# Reading a minibinder interface on archaeal ribonuclease P

The target is a protein from archaeal ribonuclease P, the enzyme that trims precursor tRNAs.

Target sequence: MPRSRSKKNRRKQRAHAHSAHLSSLLLDSSMPMAVRHNAARHLRKVSMRHRISLISSINHAICRNCQSALIPGKSSRVRIRSGIRCTTCLNCGHVRRFGSQSKSGGGYDF

Starting minibinder, 70 residues: SKKEEELEGFRLLYRFLKDISDEMGGPGAEEIRKVLRAIENRESVSTISKTINNAMDSLFDREDEYLLNQ

Structure prediction before any mutation:
């Protein structure tokens, strides 16, 4: 394998490992919310910077507007209507809708 | 106390930033040291959180410079 491609792969692998560590902090209910908010912001930046796809549970936990952690009952409010999960960020008021379809960037699948 | 739980959680984030910086050859070291000092000085949650954000942004700026030179 070319060595330049090997360096690119290691960088992306490190970004995946960092994303996994940030995800564990974001989902850790023993962490204070201030820490979880920081983890969410860092995780979104890492994901966008390195084009890492986050699994649905992590994507649903990060506000796209203010990058706060979206923890139901603490920092977000969740409603489910007609199979669509609507999550309201209690920090900024942004509402994000998640459909049952696997559509990137989304929420809506029409 | 809640303050001590918050400081301990922030120490985990500090360790994470430090580990990333070390893997990359040390970028953002000054900003990361500011995170540790803010924690040790028991500064407010707002100040520590902002300092962490600045340190992480400094790491990303170095990665951006590398990626943008392609």
């Amino acid at each position: 394998m070319p060595r330049s491609r090997s360096k690119k792969n290691r960088r992306k692998q490190r970004a995946h490992a960092h994303s996994a560590h940030l995800s564990s902090l974001l989902l850790d209910s023993s962490m204070p919310m201030a820490v979880r908010h920081n983890a969410a912001r860092h995780l979104r930046k890492v994901s966008m910077r390195h084009r890492i796809s986050l699994i649905s549970s992590i994507n649903h936990a990060i506000c796209r507007n203010c990058q706060s952690a979206l923890i139901p009952g603490k920092s977000s409010r969740v409603r489910i209507r007609s199979g669509i999960r609507c999550t309201t960020c209690l920090n900024c008021g942004h509402v994000r809708r998640f459909g049952s379809q696997s559509k990137s960037g989304g929420g809506y699948d029409f | 106390s809640k303050k001590e739980e918050e400081l301990e959680g922030f120490r985990l984030l500090y360790r994470f930033l430090k580990d990333i910086s070390d893997e990359m050859g040390g970028p953002g070291a000054e900003e990361i040291r500011k995170v540790l000092r803010a924690i040790e000085n028991r500064e407010s949650v707002s100040t520590i959180s902002k300092t962490i954000n600045n340190a992480m942004d400094s790491l990303f700026d170095r990665e951006d410079e590398y990626l943008l030179n392609q």

The site runs along the target's helices from Lys7 to Arg49 and includes a loop at Ser30, Met31 and Pro32. The binder faces it with helices 1 and 3. Nothing here has been tested at the bench: every structure and every effect on binding comes from a model.

Each mutant is compared with the parent sequence, the leading design at that point. All changes are in the binder.

## L12P

Problem: What does proline do at position 12, in helix 1?

Solution: L12P is predicted to diminish binding sharply. Leu12 only grazes the target's Leu25 and Met31, yet the mutant cannot be placed reliably. Proline lacks a backbone amide hydrogen, so the likely cause is a disrupted helix.

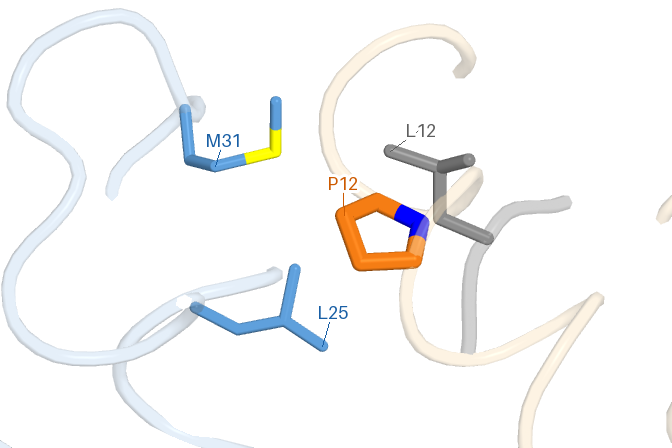
L12P laid onto the parent's pose near target Leu25 and Met31, with the old side chain gray, the new one orange and target residues blue. Dashes in these pictures mark polar contacts in a single prediction; the text follows the consensus of the predictions, so the two can differ.

## F16Y

Problem: Does a hydroxyl on Phe16, in helix 1, matter?

Solution: F16Y leaves predicted binding about the same. Phe16 rests against the target's His18, His21 and Leu22. Tyrosine keeps His18 and Leu22, and its hydroxyl brings no evident advantage.

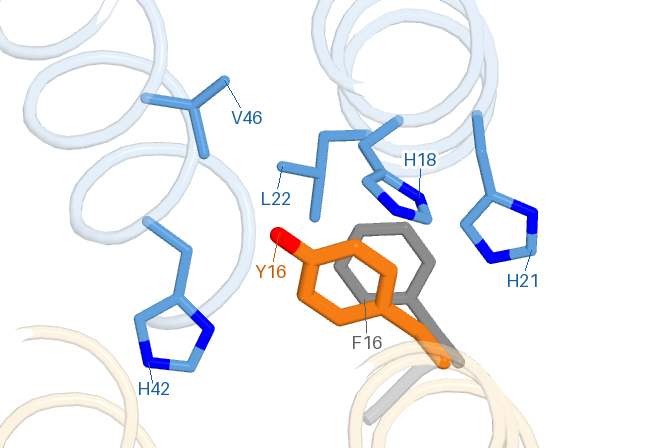
F16Y with target His18, His21, Leu22, His42 and Val46.

## G9N and L13H

Problem: How does helix 1 take two more polar residues?

Solution: Together, G9N and L13H are predicted to diminish binding greatly. In the parent, Gly9 lies just within reach of target Met31 and Val35, while Leu13 nestles against Leu25, Val35 and Asn38. The mutant has no dependable binding position. Polar groups probably suit this greasy patch poorly, though either change could be responsible.

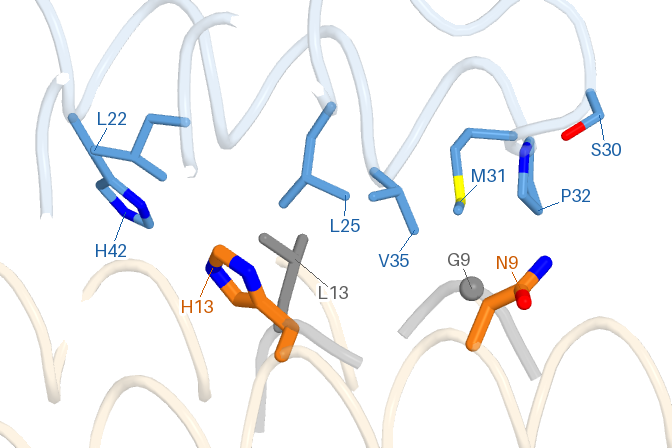
G9N and L13H with target residues including Leu25, Met31 and Val35.

## Y66W

Problem: What about a larger ring late in helix 3?

Solution: The model sees essentially no effect of Y66W on binding. Tyr66 leans on the target's Arg11, whereas tryptophan finds no consistent partner, suggesting that this contact is dispensable.

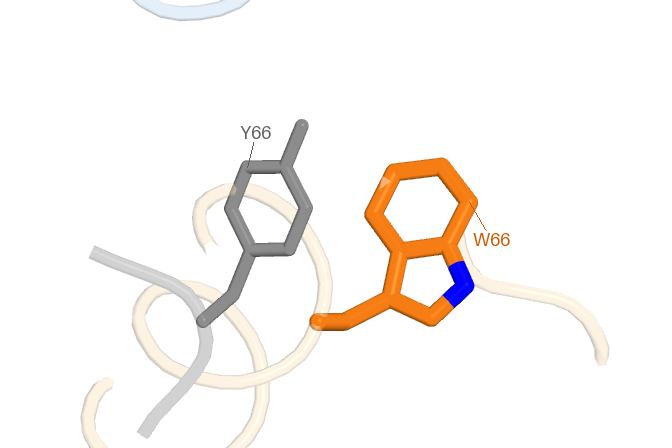
Y66W, with the old binder laid onto the new pose and no target residue close enough to draw.

## D64L

Problem: What happens when Asp64, in helix 3, becomes hydrophobic?

Solution: D64L is predicted to diminish binding. Asp64 forms a salt bridge with target Arg49, which leucine merely brushes. The binder's Gln70 gains contact with target Lys7, apparently too little to replace the charge pair.

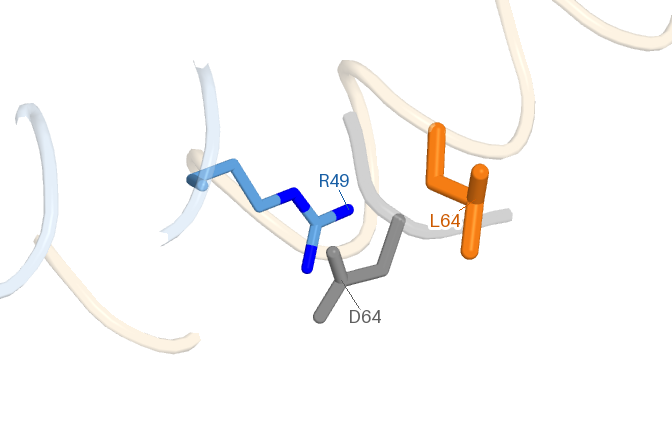
D64L beside target Arg49.

## E63K

Problem: What does reversing the charge at neighboring position 63 do?

Solution: Predicted binding falls with E63K. Glu63 hydrogen-bonds to the target's His50, and with lysine the model cannot settle on a complex. Repulsion from nearby target Arg11 and Arg49 is a plausible reason.

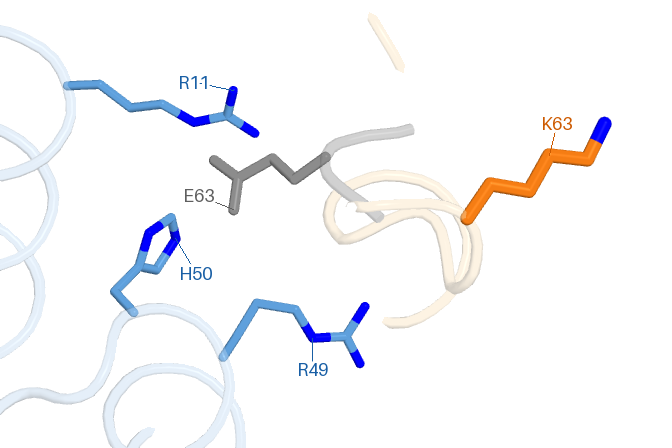
E63K laid onto the parent's pose, with target Arg11, Arg49 and His50.

## E5K and F16I

Problem: How do a charge reversal and a branched side chain combine in helix 1?

Solution: E5K with F16I is predicted to boost binding greatly. Glu5 hardly reaches target Pro32, whereas Lys5 lies against Ser30 in the same loop. Ile16 keeps phenylalanine's contacts with target His18, His21 and Leu22 and adds His42, and the binder's Asp19 now meets His18. Isoleucine may fit between the target's helices better than a flat ring, but the credit belongs to the pair. Both changes enter the parent sequence.

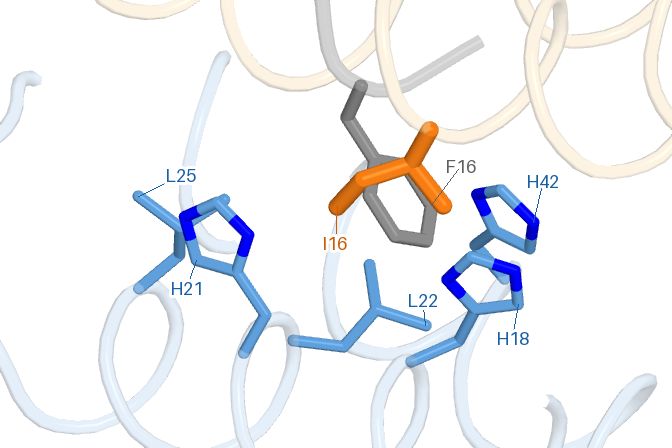
F16I among target His18, His21, Leu22, Leu25 and His42.

## G9S and D19S

Problem: What do two serines do in helix 1?

Solution: G9S and D19S together are expected to diminish binding. Ser9 makes fuller contact with target Val35 than glycine does. However, Ser19 gives up aspartate's salt bridge with target Arg14 and most of its contact with His18. The lost charge is a reasonable suspect, though neither change is tested alone.

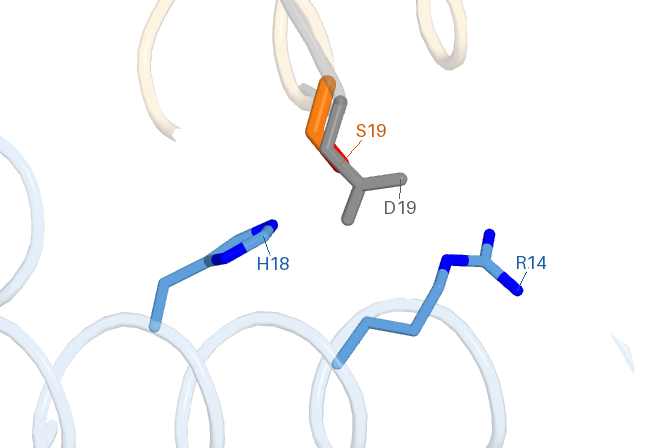
D19S with target Arg14 and His18.

## S49A

Problem: What follows from removing the hydroxyl of Ser49, in helix 3?

Solution: S49A is predicted to boost binding. Serine's hydrogen bond to target Asn38 disappears, and alanine only skims Ala34 and Asn38. Elsewhere, the binder's Met24 picks up target Arg49. These contacts do not clearly explain the gain, but alanine's preference for helices may help. The parent sequence now includes S49A.

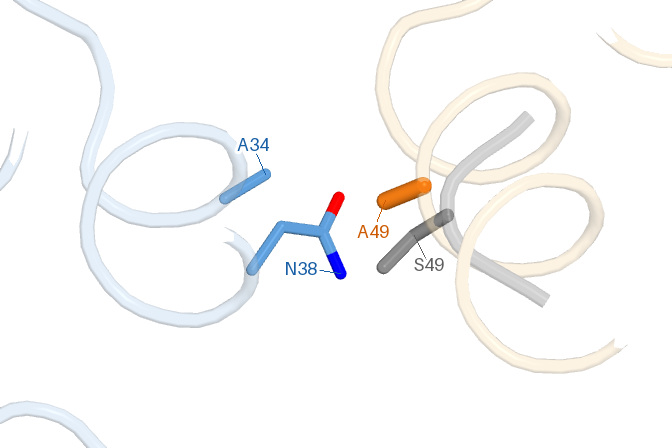
S49A near target Ala34 and Asn38.

## L12F

Problem: How does an aromatic ring fare at position 12?

Solution: With L12F, modelled binding hardly moves. Leucine and phenylalanine both sit against the target's His21 and Leu25, so the extra bulk finds no new partner. The parent keeps leucine.

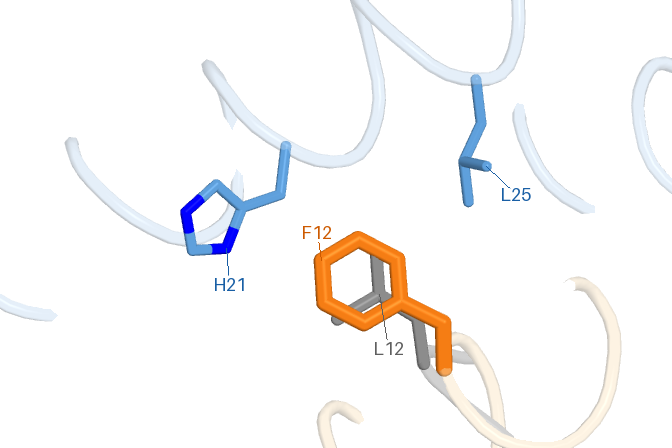
L12F against target His21 and Leu25.

## L17Y and I20P

Problem: What do tyrosine and proline do further along helix 1?

Solution: A large loss of binding is predicted for L17Y with I20P. Tyr17 keeps leucine's contact with target His42 and adds a hydrogen bond to it, but Pro20 loses isoleucine's hold on His18. The binder shifts, gaining backbone hydrogen bonds to target His18 and His21 while Lys5 leaves target Ser30 and Leu12 leaves target Leu25. Proline may distort the helix, although tyrosine could also contribute.

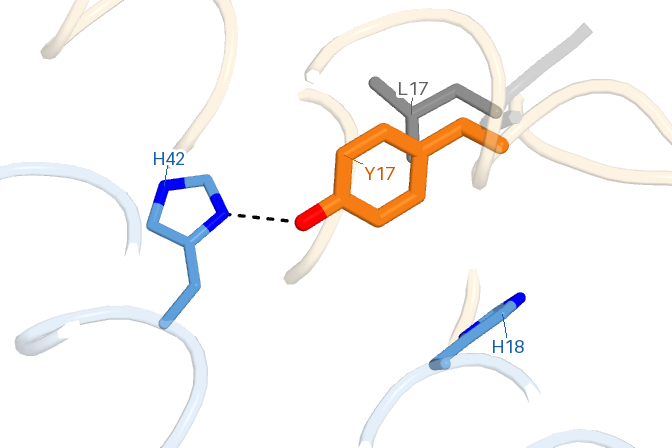
L17Y with target His18 and His42, the old binder laid onto the new pose.

## L13F and I16V

Problem: What if position 13 grows while position 16 shrinks?

Solution: L13F plus I16V is predicted to diminish binding severely. In the parent, Leu13 fits against target Leu25, Asn38 and Ala39, and Ile16 against His18, Leu22 and His42. The mutant yields no trustworthy complex. Both replacements are hydrophobic, so shape probably matters: the ring may crowd the site, or valine may leave a gap.

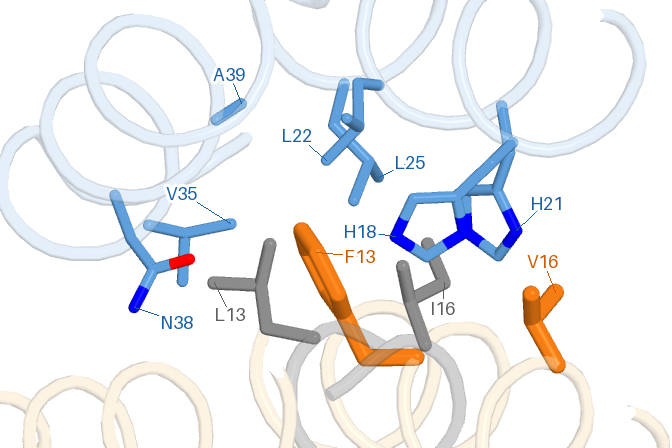
L13F and I16V with target residues including His18, Leu22, Leu25 and Asn38.

## M56D and F60Q

Problem: How does helix 3 respond to an aspartate and a glutamine?

Solution: Predicted binding drops steeply with M56D and F60Q. Met56 spans target Asn38, Arg41, His42 and Lys45, while Phe60 covers His42, Lys45 and Arg49. The mutant's position becomes uncertain. Lysine and arginine have long hydrocarbon stems, so even this positive surface may need nonpolar cover.

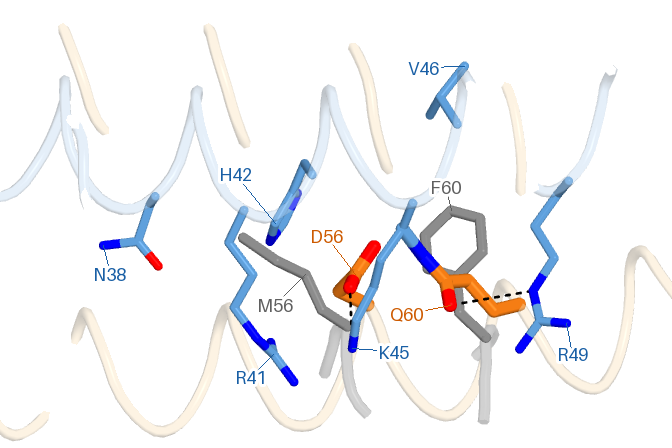
M56D and F60Q facing target Asn38, Arg41, His42, Lys45, Val46 and Arg49.

## L12R

Problem: What does a positive charge do at position 12?

Solution: L12R is predicted to be roughly neutral for binding. Arginine lies against target His21 and Leu25, just as leucine does. With phenylalanine also tolerated and proline not, this position seems to need an intact helix more than a particular side chain.

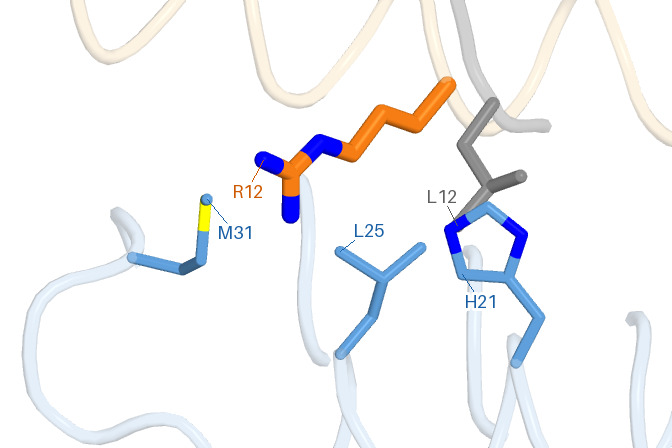
L12R near target His21, Leu25 and Met31.

## G9W and N53L

Problem: What comes of adding a hydrophobic side chain to both helix 1 and helix 3?

Solution: The model predicts that G9W with N53L will diminish binding substantially. Trp9 presses against target Met31 and Pro32, where glycine has little contact. Leu53 trades asparagine's hydrogen bonds to target Asn38 and Arg41 for contact with Ala34, Val35 and Asn38. The binder moves, and its Lys5, Glu6 and Phe10 lose their respective links to target Ser30, Pro32 and Val35. Crowding, lost hydrogen bonds or both could be at work.

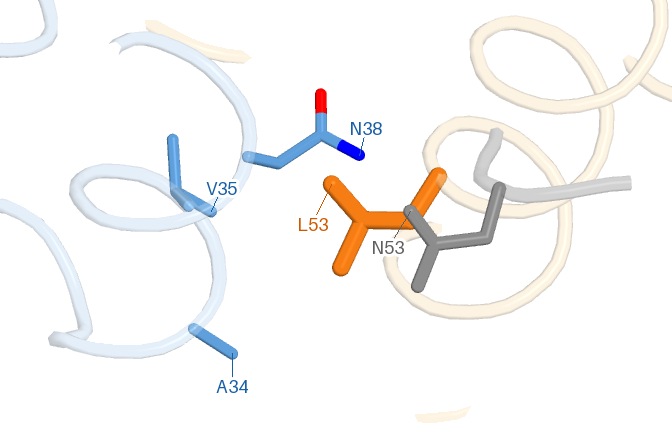
N53L with target Ala34, Val35 and Asn38, the old binder laid onto the new pose.

## E23F

Problem: What happens when Glu23, in helix 1, becomes aromatic?

Solution: E23F is predicted to boost binding. Glutamate makes a salt bridge with target Arg14 and a backbone hydrogen bond with Arg11. Phenylalanine instead lies against Lys7, Arg10, Arg11 and Arg14, where it may benefit from their hydrocarbon stems and from cation–π attraction. The binder's Met24 switches from target Arg49 to Arg11, and its Glu63 gains a salt bridge with Arg11. This mutant becomes the parent sequence.

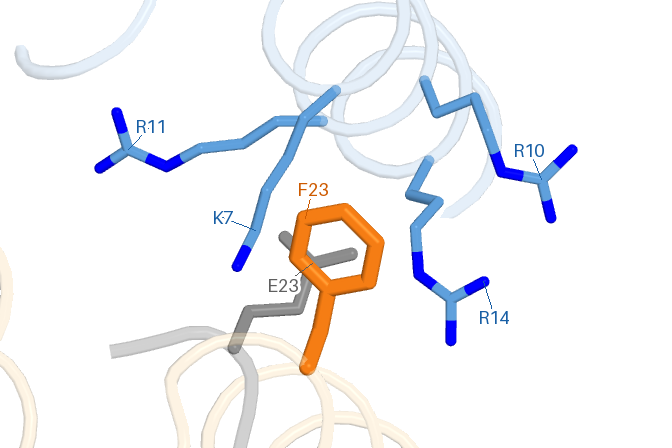
E23F among target Lys7, Arg10, Arg11 and Arg14.

## F23Y and F60Q

Problem: How do more polar side chains fare at positions 23 and 60?

Solution: Combined, F23Y and F60Q are computed to diminish binding. Tyr23 retains target Arg11 and Arg14 but loses Lys7 and Arg10. Phe60 covers target His42, Lys45 and Val46, whereas Gln60 only glances off Lys45 and Arg49. The binder's Lys5, Met24 and Met56 each lose a contact too. Both mutants carrying F60Q do poorly, which hints that this ring matters without proving it.

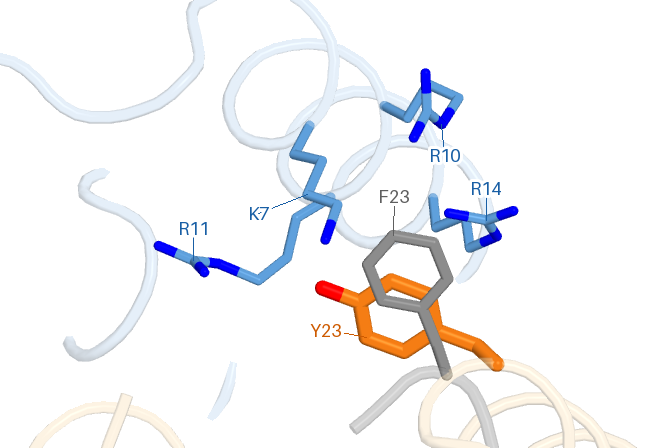
F23Y with target Lys7, Arg10, Arg11 and Arg14.

## M56F

Problem: What does a ring do in place of Met56, in helix 3?

Solution: M56F makes no appreciable difference to predicted binding. Phenylalanine keeps target His42 and Lys45, exchanging Asn38 and Arg41 for Val46. The binder's Asn53 gains a hydrogen bond to target His42, while Leu13, Ile16 and Leu17 each lose a contact. Gains and losses appear to cancel, and methionine stays.

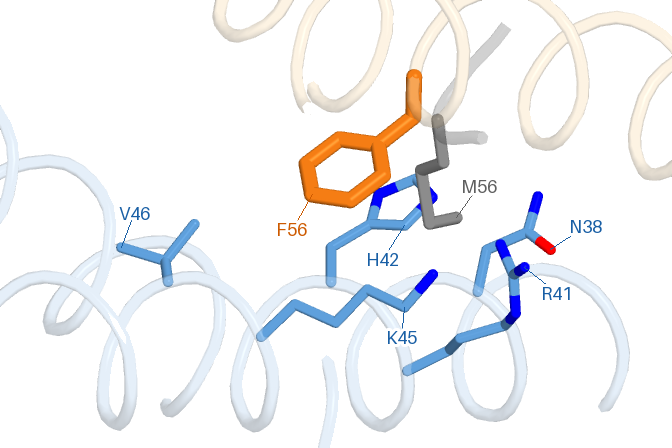
M56F with target Asn38, Arg41, His42, Lys45 and Val46.

## What this target wants

The best design carries E5K, F16I, S49A and E23F. Its interface is modelled with confidence, and it is predicted to bind far better than the starting minibinder.

Final sequence: SKKEKELEGFRLLYRILKDISDFMGGPGAEEIRKVLRAIENRESVSTIAKTINNAMDSLFDREDEYLLNQ

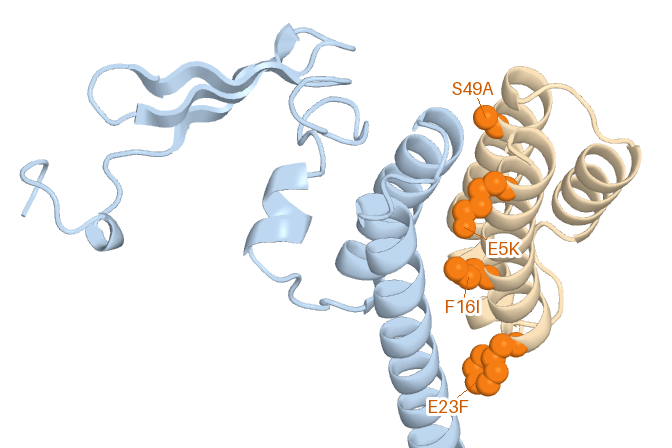
The final complex, with the target pale blue, the binder pale orange and the changed side chains as orange spheres.

On helix 1, the predictions favor well-fitted hydrophobic side chains: Phe10 at target Ala34 and Val35, Leu13 at Leu25 and Ala39, and Ile16 between His18, Leu22 and His42. Leu17 and Ile20 extend this strip, and Phe23 meets the target's basic cluster from Lys7 to Arg14. Lys5, favored together with Ile16, reaches the target's loop.

On helix 3, they favor alanine at 49 and large nonpolar residues at 56 and 60, over target His42 and Lys45, while Asn53 hydrogen-bonds to target Asn38 and Arg41. Acidic residues complete the interface: Asp19 pairs with target Arg14, Asp57 with Arg41 and Lys45, Glu63 with Arg11 and Arg49, and Asp64 with Arg49.

Positions 12 and 66 allow some variety. The predictions argue against proline within helix 1, lysine at 63 and leucine at 64. More tentatively, since these changes come only in pairs, they discourage enlarging Gly9, replacing Leu13, Asp19 or Asn53, and making positions 56 and 60 polar.